Target, a diversity-generating retroelement protein of the bAvd family from Bacteroidota: MDFRNLYAYQKSFELAMEIFELSKIFPKEEKYSLTDQVRRSSRSVCGNIAEAYRKRIYPNHFISKLTDSDAENSETNVWLEFALKCDYISKDSYDALLLKNIEIGKLINYMVSNPQKFGCVVGHSPKTETETEN

Starting binder, a nanobody: QVQLVETGGGLVQAGGSLRLSCATSGFPFHLINHGWYRQAPGKERELVASITLNGKTNYADSVKGRFTISRDNAKNTISLEMNSLKPDDTAVYYCNILSNSWRGFDNWGQGTQVTVSS

Computed backbone of the complex, before any changes:
Amino acid sequence: MDFRNLYAYQKSFELAMEIFELSKIFPKEEKYSLTDQVRRSSRSVCGNIAEAYRKRIYPNHFISKLTDSDAENSETNVWLEFALKCDYISKDSYDALLLKNIEIGKLINYMVSNPQKFGCVVGHSPKTETETEN
Amino acid sequence: QVQLVETGGGLVQAGGSLRLSCATSGFPFHLINHGWYRQAPGKERELVASITLNGKTNYADSVKGRFTISRDNAKNTISLEMNSLKPDDTAVYYCNILSNSWRGFDNWGQGTQVTVSS
């Protein structure tokens, strides 16, 4: 099983590619600012999901990287809102991307809430089991 | 590079028809609202028809009922079917992407001349 089979990964990768293509119409003045930031944050959602999956035997790392991914997904929303308010994209374009952004957030939160479904057994550790006496 | 190339203009008699085409490249066509504009000599460029990414259309009052805008996501093209043409429709026609403020993207093509004789 590979992290590329995760819906959260697939959907976030798809959105990042759409944002890459869409940001080509942003003004050249934004190349090293808004364009750079929205491309970086949207791609980081994918990277953090992949890292979380590969570290899933460590529950704290799994959750930490997924909450990092959720944060990057929220940051992407902020940059898209700036693109809307700066009149670089239409409301229709923004709404279409926002729906995908919200879906990705829900998928990440599902993984955080159901770690056992992704090969992450919460509270399982040789030292943690010994120390918790519970 | 972002490009929009207009074709299909020409000389036509009043009451006639023309179909304009806009070939686009360099951006994700399916995520973009588009419009057709025109500019007559000595006049400002005006939006005559628009179509959203969802296929919703709007028309200037002067062309409503005579012009039809359409889009083809498979070919990345925007079309303007112009019927019942009037001499007042004489202009250079441009296609462009639309922003939230109905202003065109700042990378205009050469346009295509439409001339309607009486």

The site was a largely helical surface of the target, with a loop carrying D87. The binder's CDR1 lay against target E18, E21 and L22 and reached D92 and S93, which CDR2 also touched. CDR3 packed against target I25 and hydrogen-bonded to D87. Nanobody residues are numbered sequentially, not by an antibody scheme.

All structures and binding effects here were inferred by computation, not observed in experiments. Each variant was made from the parent sequence, meaning the best design up to that point, and compared with it.

## Variant 1: P28->F and N33->R

This pair weakened the predicted interaction with the target. In the parent sequence, binder P28 packed against target E21 and L22, and binder N33 hydrogen-bonded to target D92. Both CDR1 side chains became larger, and no reliable pose emerged to show which was at fault. The pair was dropped.

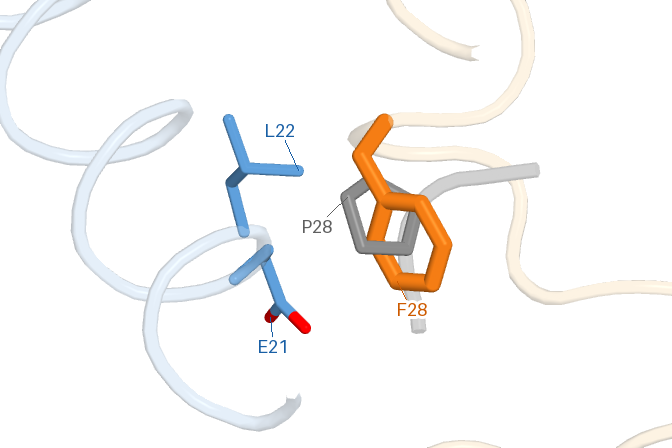
P28->F beside target E21 and L22, with the old side chain gray, the new one orange and target residues blue. The close-ups each come from a single predicted structure, whose polar contacts are dashed; only those that persist from model to model count as bonds in the text.

## Variant 2: L53->E

L53->E probably left the binder holding the target far less tightly, according to the prediction. Binder L53 in CDR2 had rested against target D92 and S93. The variant could not be placed with confidence, but a carboxylate next to D92 would plausibly be repelled. Leucine stayed.

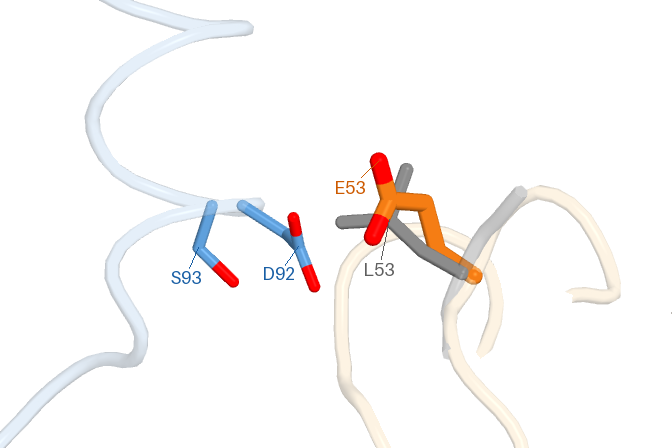
L53->E near target D92 and S93, with the variant laid onto the parent's pose.

## Variant 3: I32->L and S101->L

This variant was predicted to roughly preserve affinity. Binder position 32 in CDR1 only grazed the target with either side chain. In CDR3, S101 had hydrogen-bonded to target D87 through both backbone and side chain, whereas leucine merely brushed it. Meanwhile, binder W102 gained packing against target I25 and F26 and a hydrogen bond to the I25 backbone, which may have offset the loss. The parent sequence was retained.

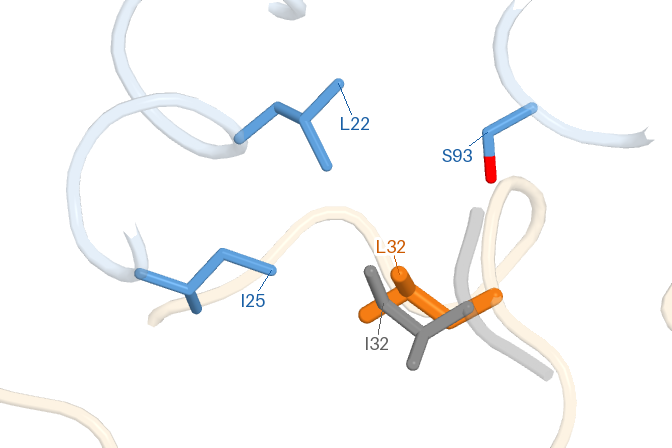
I32->L with target L22, I25 and S93.

## Variant 4: N100->H and F105->L

This variant's predicted affinity rose above that of the parent sequence. Binder N100 had engaged only target D87. Histidine kept the backbone hydrogen bond to D87, added a backbone-to-backbone bond with target I89, and packed against L84, S90 and K91. Binder L105 made less contact with target I25 than phenylalanine had, but framework V2 now packed there, and binder R103 gained a salt bridge and a hydrogen bond with D87.

The wider reach of the histidine ring was a plausible source of the gain, although neither CDR3 substitution was tested alone. Both were carried forward.

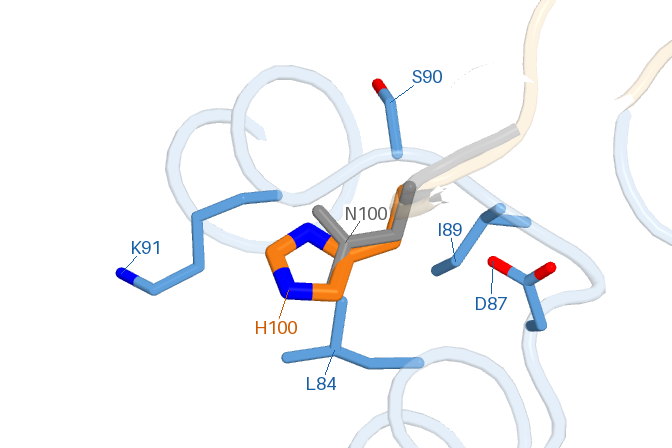
N100->H among target L84, D87, I89, S90 and K91.

## Variant 5: P28->D

The main point about P28->D was that it sharply weakened the modelled interaction. The packing of binder P28 against target E21 and L22 gave way to no dependable pose. Aspartate would bring negative charge toward E21 and nearby E18, while removing a nonpolar ring that restrains the CDR1 backbone. Either effect could have mattered, and proline was kept.

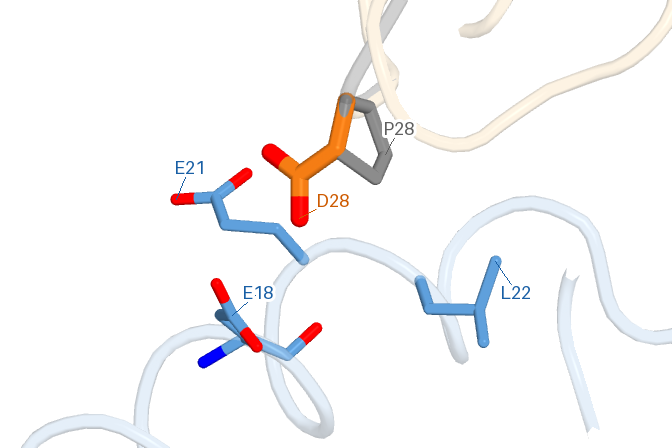
P28->D near target E18, E21 and L22, with the variant laid onto the parent's pose.

## Variant 6: G26->H and R103->Q

Together, these substitutions were predicted to make the binder attach much less tightly. Binder G26 had only skimmed target K24, while R103 formed a salt bridge with target D87 and hydrogen-bonded to its backbone. Glutamine cannot supply that charge, and histidine may not tolerate a backbone shape open to glycine. With no credible pose, the causes could not be separated, and neither substitution was kept.

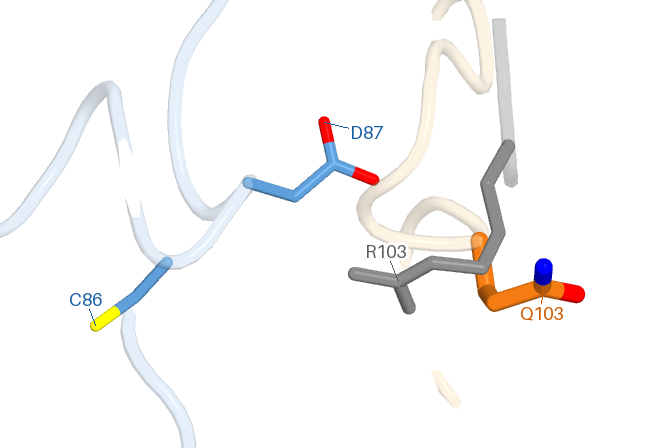
R103->Q near target C86 and D87, with the variant laid onto the parent's pose.

## Variant 7: F27->K and L31->F

The computation classed this variant as strongly affinity-lowering. Binder F27 had packed against target I25, and L31 had packed against target E18 while its backbone hydrogen-bonded to S93. Lysine is a poor substitute for an aromatic ring on a nonpolar patch, and phenylalanine may have crowded position 31. No trustworthy pose was available to check either idea, and the parent sequence stood.

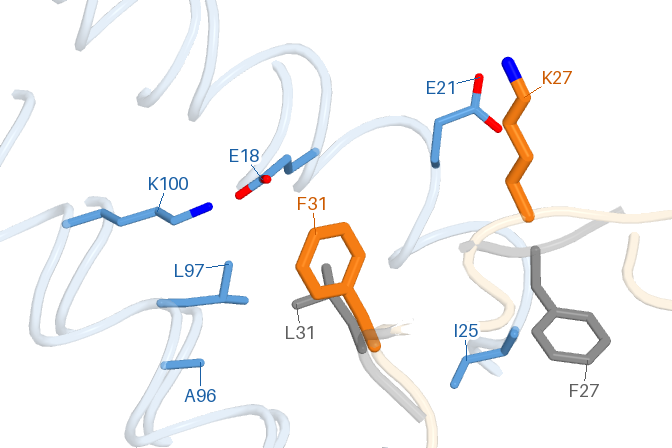
L31->F and F27->K near target E18, E21, I25, A96, L97 and K100, with the variant laid onto the parent's pose.

## Variant 8: L31->I and S99->G

Expected affinity sank far below that of the parent sequence. Binder L31 had contacted target E18 and S93, and S99 in CDR3 had packed against and hydrogen-bonded to target D87. Isoleucine moves the branch closer to the backbone, while glycine removes the hydroxyl and loosens the loop. Either might explain why the variant found no convincing pose. Both were set aside.

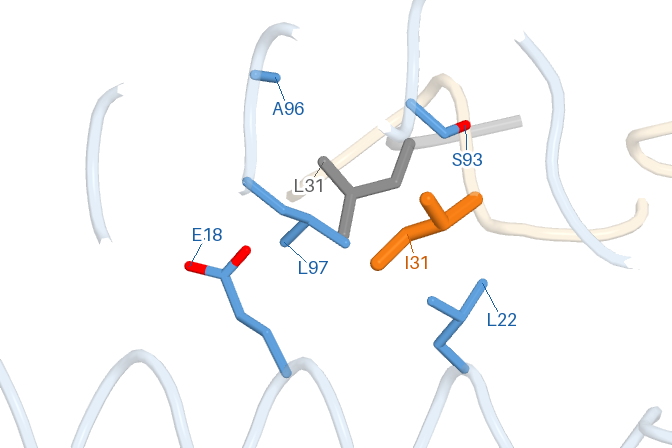
L31->I with target E18, L22, S93, A96 and L97.

## Variant 9: L53->V

What mattered about L53->V was that it weakened the predicted interaction. Valine still packed against target D92, but the binder shifted. Binder I32 gained packing against target L22, and N54 and H100 gained hydrogen bonds to D92 and D87, respectively. In exchange, binder L31 lost its packing against E18, N33 its bond to D92, and S99 its bond to D87. Leucine's longer nonpolar side chain may have helped seat the binder, and it was retained.

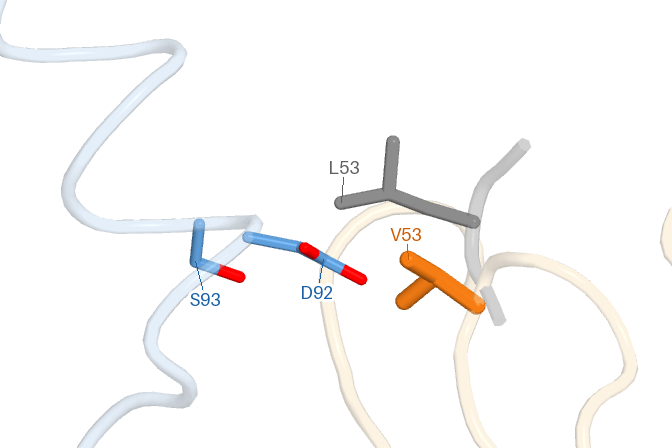
L53->V beside target D92 and S93.

## Variant 10: H100->R

In the model, H100->R left the binder gripping the target far less tightly. Binder H100 had packed against target L84, S90 and K91, with backbone bonds to D87 and I89. Arginine only grazed target I25, P27 and D87. Binder V2 and F27 also came away from I25, and S99 lost its bond to D87. The position seemed to need a compact fit more than a positive charge near D87, so histidine stayed.

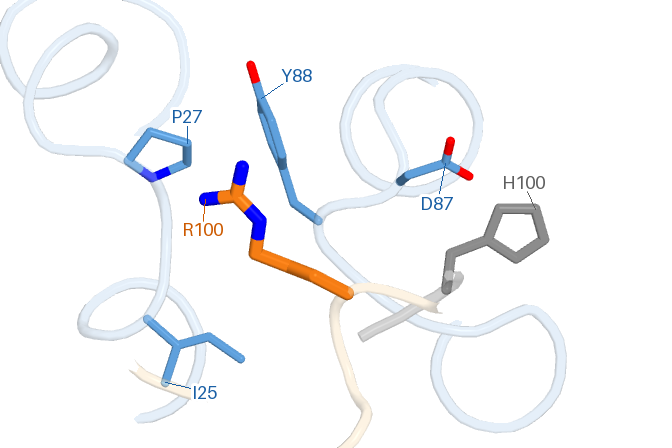
H100->R with target I25, P27, D87 and Y88, with the parent binder laid onto the new pose.

## Variant 11: S99->E and S101->D

This pair was predicted to be severely affinity-lowering. Both binder serines had hydrogen-bonded to target D87. Replacing them with carboxylates would remove hydroxyl donors and crowd negative charges around that aspartate, a likely reason why no reliable pose was found. Their separate effects remained unknown, and both serines were kept.

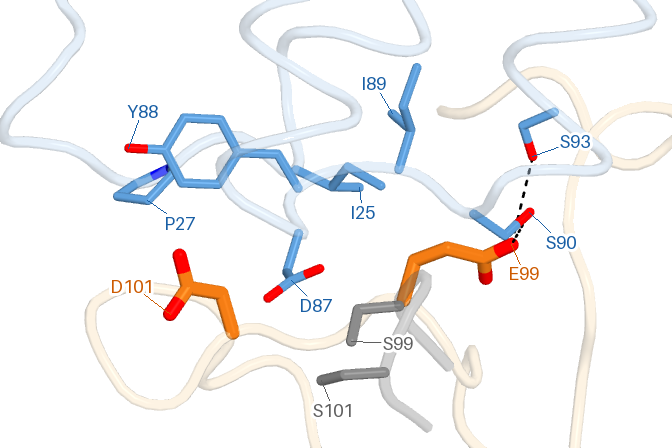
S99->E and S101->D with target I25, P27, D87, Y88, I89, S90 and S93.

## Variant 12: I97->F and H100->F

This variant's computed affinity fell well below the parent's. Binder I97 had packed against target I25, and H100 had fitted against L84 and the loop from D87 onward. Phenylalanine added bulk at both CDR3 positions and removed histidine's polar ring nitrogens. The complex could not be modelled confidently, so crowding at either position was only a possible explanation. The pair was discarded.

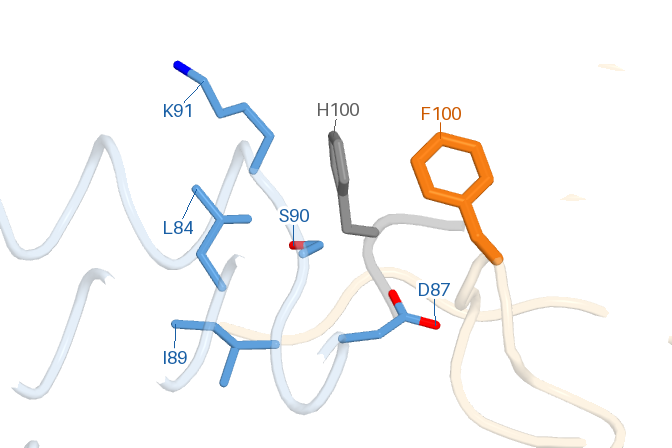
H100->F near target L84, D87, I89, S90 and K91, with the variant laid onto the parent's pose.

## Variant 13: N33->R

The notable thing about N33->R was that it strengthened the predicted interaction. Binder N33 had packed against and hydrogen-bonded to target D92. Arginine formed a salt bridge with D92 and extended its packing to S90, so its charge and length both appeared to suit the spot. Binder H100 gained a hydrogen bond to the target K91 backbone, while R103 lost its bond to the D87 backbone.

R33 was carried forward. The result pointed to P28->F as the likelier problem in variant 1, although the parent sequence had changed in between.

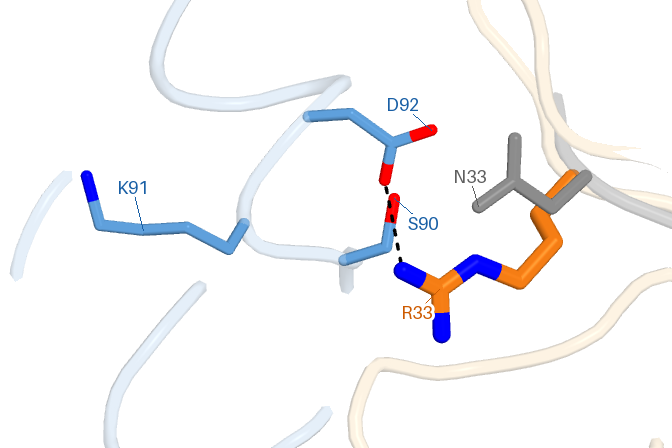
N33->R beside target S90, K91 and D92.

## Variant 14: P28->T and L31->M

These substitutions probably left the binder attached far more weakly, the modelling suggested. Binder P28 had packed against target E21 and L22, and the L31 backbone had hydrogen-bonded to S93. Threonine and methionine could both make CDR1 more flexible, and methionine lacks leucine's branched shape. No dependable pose resulted to tell these effects apart, and the parent sequence remained.

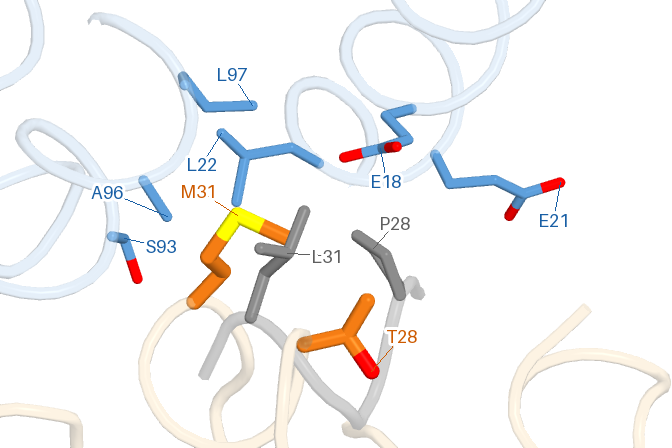
L31->M and P28->T with target E18, E21, L22, S93, A96 and L97.

## Variant 15: I32->V and T52->I

This variant was predicted to be strongly affinity-enhancing. Before and after, binder position 32 only grazed target L22, I25 and S93, and position 52 in CDR2 only grazed D92, so their own contacts did not explain the gain.

The differences lay elsewhere. Binder R33 gained a hydrogen bond to target S90, the L53 backbone gained one to D92, and R103 recovered its bond to the D87 backbone, while binder H30 lost one to E18. The substitutions may have adjusted how the loops sat, but neither was tested alone. Both were carried forward.

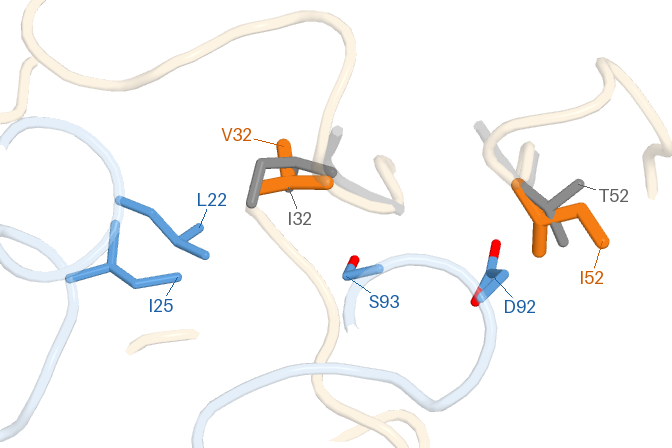
I32->V and T52->I with target L22, I25, D92 and S93.

## Variant 16: F27->M and L31->F

Predicted affinity dropped far below that of the parent sequence. Binder F27 had packed against target I25, and L31 had contacted E18 and S93. Methionine kept position 27 nonpolar but gave up the ring, and no credible pose was obtained. The shared L31->F could explain both this result and variant 7, but F27 was replaced each time too. Neither substitution was adopted.

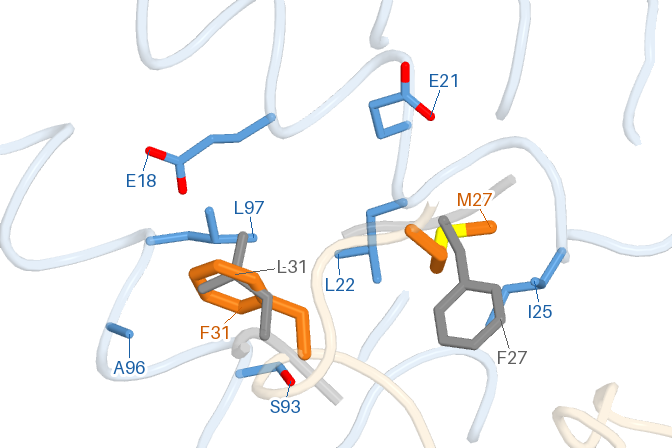
L31->F and F27->M with target E18, E21, L22, I25, S93, A96 and L97.

## The best design and what the target favored

Variant 15 was the best design overall, carrying I32->V, N33->R, T52->I, N100->H and F105->L. Its interface was modelled with confidence, and its predicted binding was far better than that of the starting nanobody.

Final sequence: QVQLVETGGGLVQAGGSLRLSCATSGFPFHLVRHGWYRQAPGKERELVASIILNGKTNYADSVKGRFTISRDNAKNTISLEMNSLKPDDTAVYYCNILSHSWRGLDNWGQGTQVTVSS

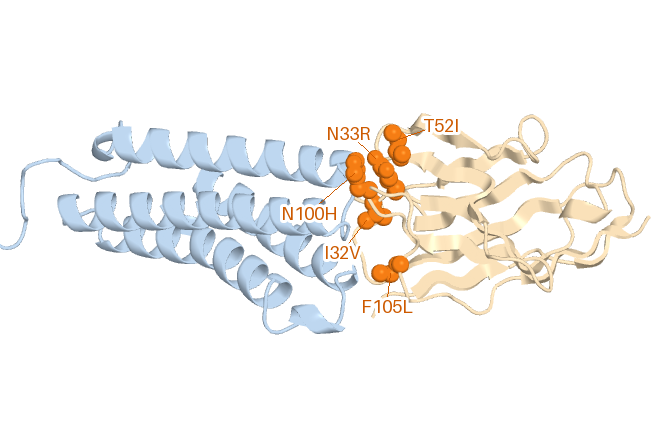
The whole final complex, with the target pale blue, the binder pale orange and side chains that differ from the start shown as orange spheres.

The predictions favored positive charge and hydrogen-bond donors facing the target's D87 and D92. Binder R33 paired with D92, with leucine preferred beside it at position 53. Binder S99, S101 and R103 surrounded D87, although S101 could be replaced in one variant at little apparent cost. Position 100 did best with histidine, fitted against target L84, S90 and K91, and poorly with arginine.

On the helical side, the favored design kept nonpolar packing: binder F27, I97 and L105 against target I25, P28 against E21 and L22, and L31 against E18. V32 and I52 were favored as a pair despite little direct contact.

The predictions argued against acidic side chains at binder positions 28 and 53, or at 99 and 101 together, all of which faced target carboxylates. They also argued for caution with F27, P28 and L31: every variant that replaced one fared worse, although only P28 was changed on its own.